# Substitutions in a minibinder against a PucR family regulator

The target was a PucR family transcriptional regulator from Actinomadura, possibly a single domain of it.

Target sequence: MQPTLDQFLTDRLDEITAEVAGEIAERVPAYTHLSPREILALVRDALAAYTGARETGTVLDAFRALGASEARAGQDVRHFESALRTGARVLIRRTAGAAARLYPPTAEYITVMEQAFSAEGRIVQAAVEGHHRAGRRDGTRRLPTLVSEN

Starting binder, 94 residues: NKLKELIEVIMEKLEEFGINVEEFMKFYGFGGYEGIESDEELPKYIADWLYDIRTLYDELYENPDDYNVDLDAFKEFIFDALIEYIRLVREADS

Folding the sequences together gives this model.
């Protein structure tokens, strides 16, 4: 019997959480404030949204609250955003790999991955918005020389 | 090595969209920029790259008047690259 995408990822939740924590520790060493237990809860919520097991809007308040809490603790928004994106890279990679085992490489796979990318984008946006609302920063990134102008 | 070929295809497509690959790598180099020491690291490197390219798509989408990029074609490129990446990873696992 083939598992659902949600079940496949949930069965590996501890392993995925450890990878997220390890990648954040390596790539954003200035970001120090989440325990492994807190990371596990956030990863579980994120993956539920990525897979469609929960509607994305139902997890956004948790990530908004995380952002606000980090701002109140005085954490720099750039380190916070870097940690979020580091975690998201792991989760997207794990989701893509799991989906590749469960779905043919067709439009069905694309539909599954569109859900994951949409959820990821909304989660990161909610977390950063929560941080901005609690603080005064506006740290918008720009694309100065990356893209050619007409 | 098919994964290395995919990296080159991705770079060529970025240049077709008018994206300076060298500046892209500097701007998004966090997490994936350190250079690849072995072929075993290639799948992770490409996945990180595709994530960063999708992040660029989001910024272009939010600021459509600032850049001259065909967003529908760019999104299609991202998903085509992801499908090819998964095919190559599955072939390596067999």

The site combined an arginine-rich helical patch (target R85, R89, R93), a largely nonpolar surface (A100, P105, Y109, I110, F117) bordered by E114 and E120, and the target's tail, R141 to N150. The binder approached mainly through helices 3 and 4.

Every structure and binding outcome here was computed, not measured. Each step made substitutions in the template, meaning the best binder so far.

## Step 1: Y51L and L82F

Once Y51L and L82F were introduced, the binder was predicted to bind more weakly. In helix 3, Y51 had lain against target R85, A88 and R89 and hydrogen-bonded to E120. In helix 4, L82 had touched target Y109, M113 and F117.

The variant could not be placed reliably. Leucine lacks tyrosine's hydroxyl, and phenylalanine may have crowded position 82, but neither effect was isolated. The template stayed unchanged.

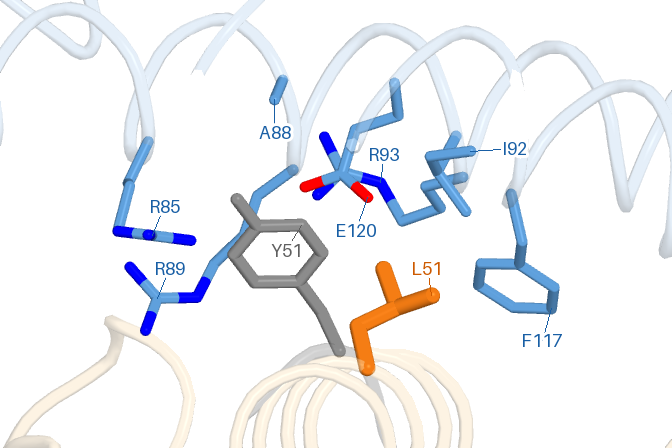
Y51L near target R85, A88, R89 and E120, with the old side chain gray, the new one orange and target residues blue. Only one of the repeated predictions is pictured each time, with dashes for its possible hydrogen bonds; the discussion ignores those that don't recur across predictions.

## Step 2: F30L and F79D

The modelled interaction of the F30L/F79D variant gained strength over the template. Loop residue F30 had made no stable contact, whereas L30 grazed target R89. In helix 4, F79 had covered target I110, M113, E114 and F117; D79 rested only on I110, near the like-charged E114.

That exchange alone looked unfavorable. However, binder R54 gained a salt bridge to target E114, binder Y28 a backbone hydrogen bond to target R89, and binder L56 contact with target L146, so the interface may have settled differently. Both substitutions were carried forward.

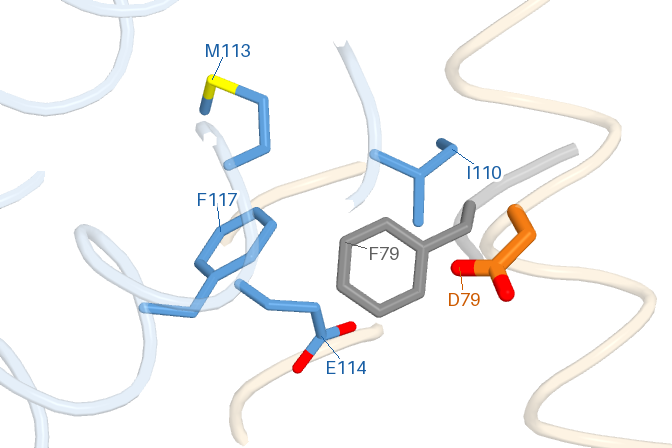
F79D beside target I110, M113, E114 and F117.

## Step 3: L56K and K75G

Compared with the template, L56K with K75G produced far looser predicted binding. L56 had nestled against target L143 and L146, and K75 had formed a salt bridge with target E114. No dependable pose emerged. Charge beside the leucines, the missing bridge or glycine's flexibility in helix 4 could each have contributed. Both substitutions were discarded.

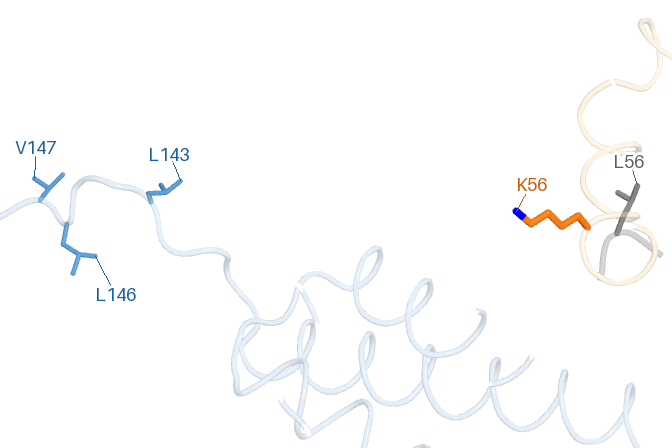
L56K beside target L143, L146 and V147.

## Step 4: K75R

K75R made no appreciable difference to predicted binding. Arginine preserved the salt bridge to target E114, suggesting that either positive side chain served. Binder D79 no longer sat near that glutamate, without evident benefit. The template kept lysine.

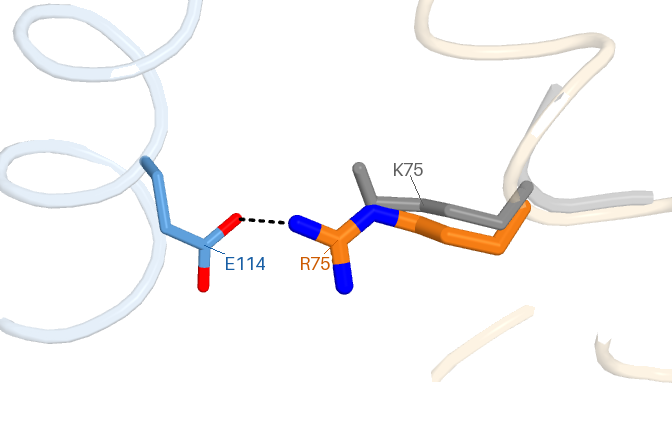
K75R with target E114.

## Step 5: D48P and L82D

Against the target, the D48P/L82D variant was predicted to perform far worse than the template. D48 had touched target R89 and formed a salt bridge with R93, while L82 had met target I110.

The variant's placement was uncertain. Proline probably disturbed helix 3 while removing a complementary charge, and aspartate is costly to bury against a nonpolar surface. Their effects could not be separated, and neither was kept.

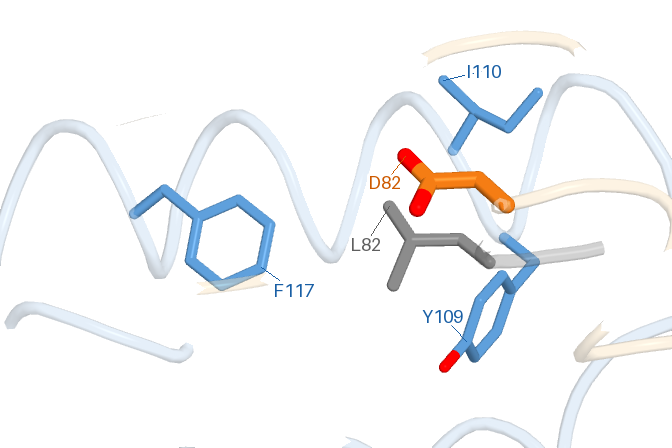
L82D near target Y109, I110 and F117.

## Step 6: I86Y

With I86Y, the design became a tighter binder in the prediction. In helix 4, I86 had contacted target A100, P105 and Y109. Tyrosine retained these, reached target Y103 and P104, and hydrogen-bonded to the backbone of A100 and Y103. Its reach and polar tip plausibly outweighed the loss of binder R90's hydrogen bond to target Y103. This became the template.

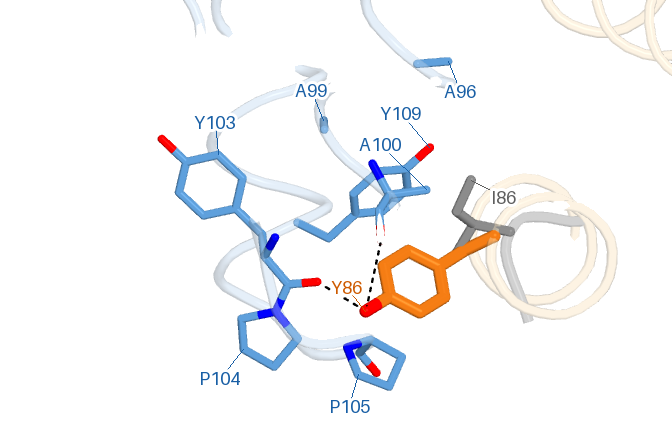
I86Y among target A100, Y103, P104, P105 and Y109.

## Step 7: K44D and Y86V

The K44D/Y86V variant's computed interaction was far stronger than the template's. K44, in helix 3, had placed a positive charge beside target R93; D44 kept the contact without that repulsion. V86 gave up tyrosine's hydrogen bonds but still touched target A100, P105 and Y109.

Elsewhere, binder E59 gained a salt bridge to target R141, and binder F27 and D48 settled against target P144 and R93, respectively. Relief of repulsion was a plausible cause, although K44D was not tested alone. Both substitutions entered the template.

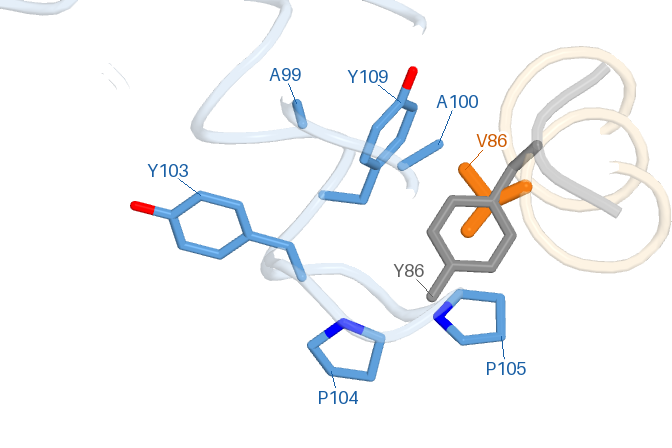
Y86V among target A100, Y103, P105 and Y109.

## Step 8: I83L and D93G

I83L with D93G produced predicted binding about equivalent to the template's. L83 kept isoleucine's contacts with target P105, T106 and I110 and added Y109. G93, at the end of helix 4, lost the salt bridge to target R101. These changes were perhaps minor, or they cancelled. Neither was retained.

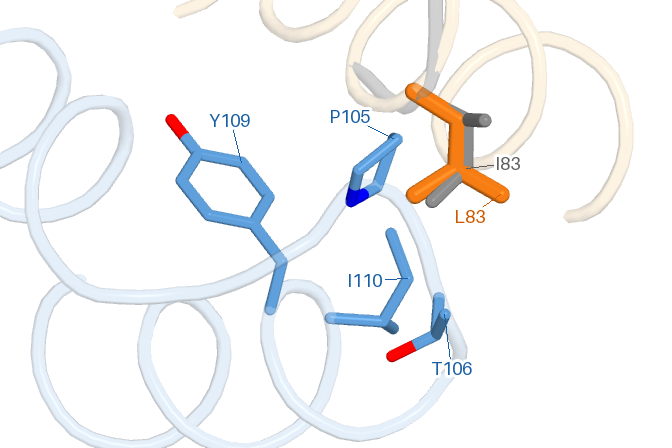
I83L beside target P105, T106, Y109 and I110.

## Step 9: L56F

L56F left the design binding much as before in the model. Phenylalanine lost leucine's contacts with target L143 and L146, and binder E59 lost its bridge to target R141. Those tail contacts therefore appeared dispensable here. The template kept leucine.

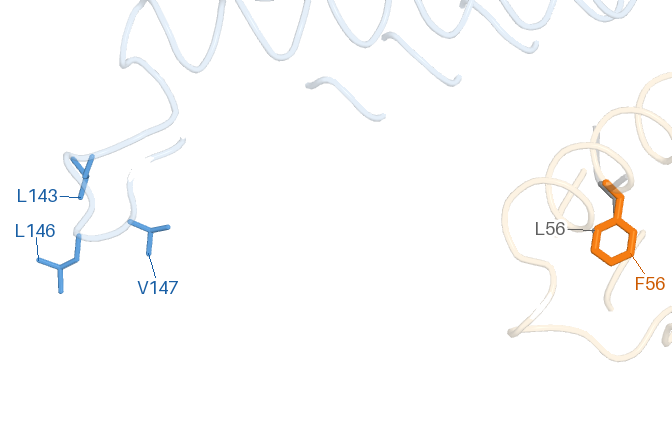
L56F near target L143, L146 and V147.

## Step 10: E15K and N68D

The E15K/N68D variant was predicted to perform on par with the template. Position 15, in helix 1, made no lasting contact with either charge, and loop position 68 lost only a glancing touch with target N150. Both seemed peripheral, and the template stood.

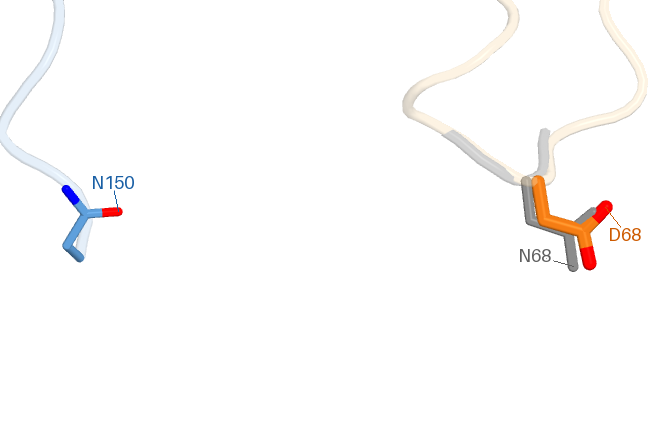
N68D near target N150.

## Step 11: S38E and E59Y

Once S38E and E59Y were introduced, predicted binding weakened. Loop position 38 had no persistent contact before or after. In helix 3, Y59 still touched target L143 but lost glutamate's bridge to R141, and binder Y67 parted from target L143. Because that bridge had vanished harmlessly in steps 8 and 9, the contacts gave no clear explanation. The pair was dropped.

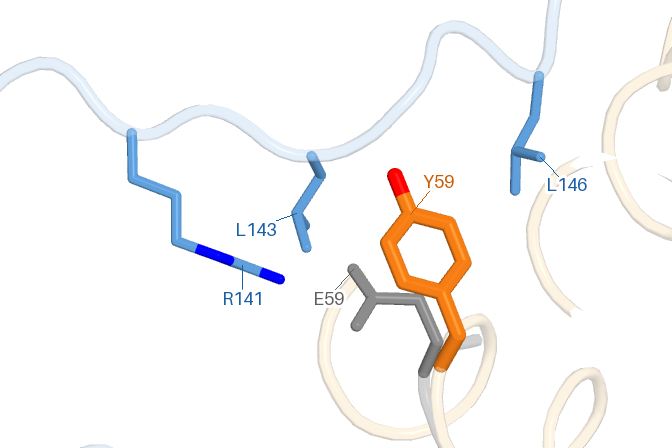
E59Y near target R141, L143 and L146.

## Step 12: E59Y and N68D

The modelled interaction of the E59Y/N68D variant roughly kept the template's strength. Y59 held neither target R141 nor L143, and D68 no longer brushed target N150. Tyrosine at 59 was thus tolerable, suggesting that step 11 reflected S38E or that particular combination. The template was unchanged.

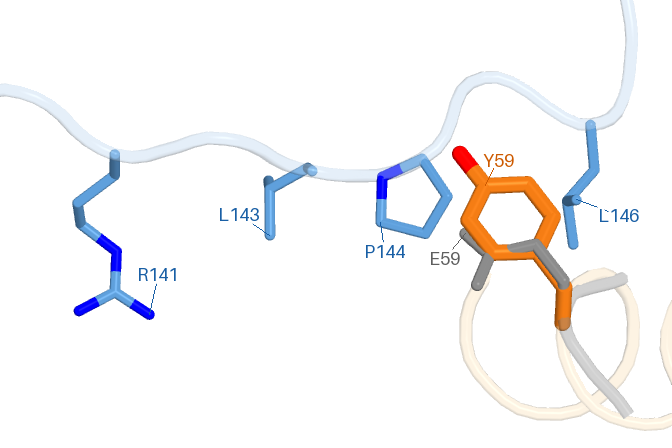
E59Y with target R141, L143, P144 and L146.

## Step 13: D44E and V86A

D44E with V86A gave computed binding comparable to the template's. E44 remained against target R93, though near the like-charged target E19. A86 still reached target A100, P105 and Y109, so a small side chain apparently sufficed in this setting. Neither was adopted.

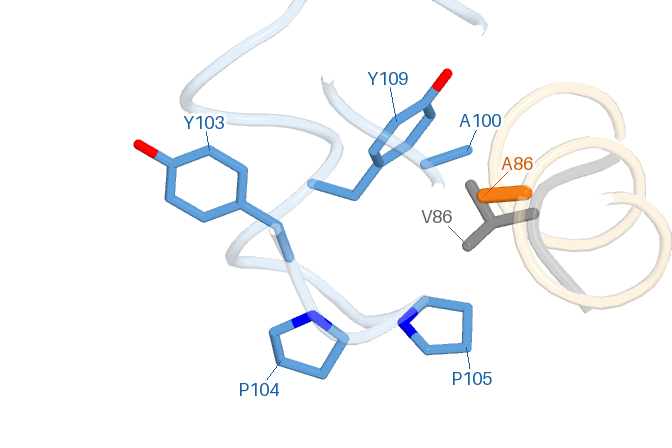
V86A among target A100, P105 and Y109.

## Step 14: D44S and E59Y

D44S and E59Y together made little difference to expected binding. S44 stayed against target R93, while Y59 again lost hold of target R141 and L143. Tolerance of neutral serine suggested that removing lysine at 44 had mattered more than adding an acid. The template stood.

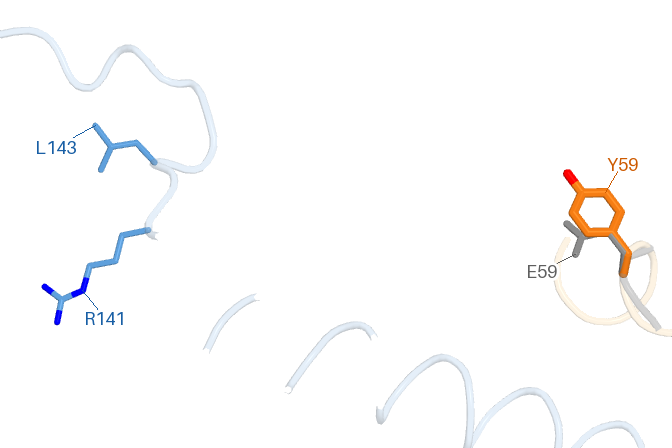
E59Y with target R141 and L143.

## Step 15: P64Y

The P64Y variant performed about as well as the template in the prediction. Neither residue at this loop position engaged the target steadily. Losses elsewhere, including binder F24's contact with target L146, carried no evident cost. Proline was kept.

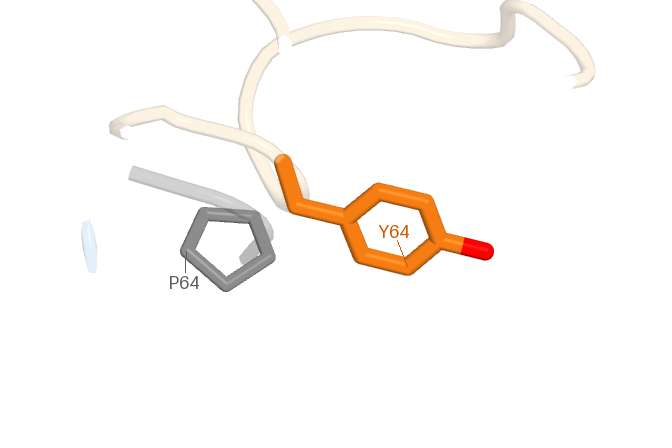
P64Y, with no target residue close enough to be drawn.

## The overall best design

The template from step 7 ranked best. It carried F30L, K44D, F79D and I86V relative to the start and was predicted to bind far better, with a confidently modelled interface.

Final sequence: NKLKELIEVIMEKLEEFGINVEEFMKFYGLGGYEGIESDEELPDYIADWLYDIRTLYDELYENPDDYNVDLDAFKEFIDDALIEYVRLVREADS

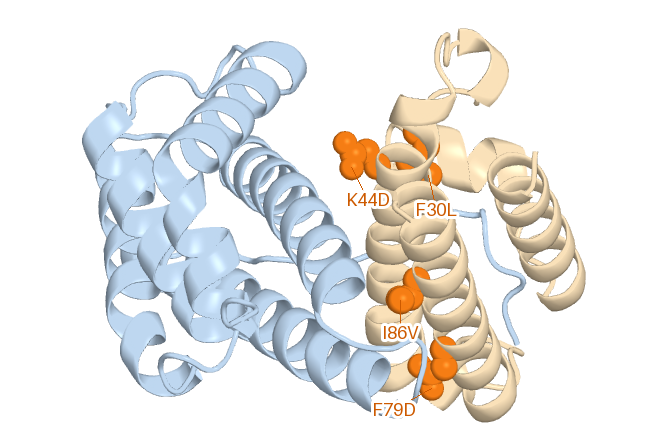
The final complex, with the target pale blue, the binder pale orange and side chains that differ from the start as orange spheres.

## What this target wants from a binder

The predictions favored a helix 3 that complemented the target's arginines: acidic D48 and D52 facing target R93 and R89, aromatic Y51 hydrogen-bonding to target E120, and an acidic or small neutral residue at 44. Positive side chains at binder 54 and 75 paired with target E114.

On helix 4, favored designs placed aliphatic residues at 82 and 83 against the surface around target I110. Binder position 86 accepted several sizes: tyrosine improved on isoleucine, while valine and alanine served alongside an acidic 44. The target's tail was held by binder N20's backbone and nonpolar side chains such as F27, although several individual tail contacts appeared expendable.

The predictions argued against lysine beside target R93. On evidence from pairs only, they also disfavored proline at binder 48 with aspartate at 82, lysine at 56 with glycine at 75, Y51L with L82F, and S38E with E59Y.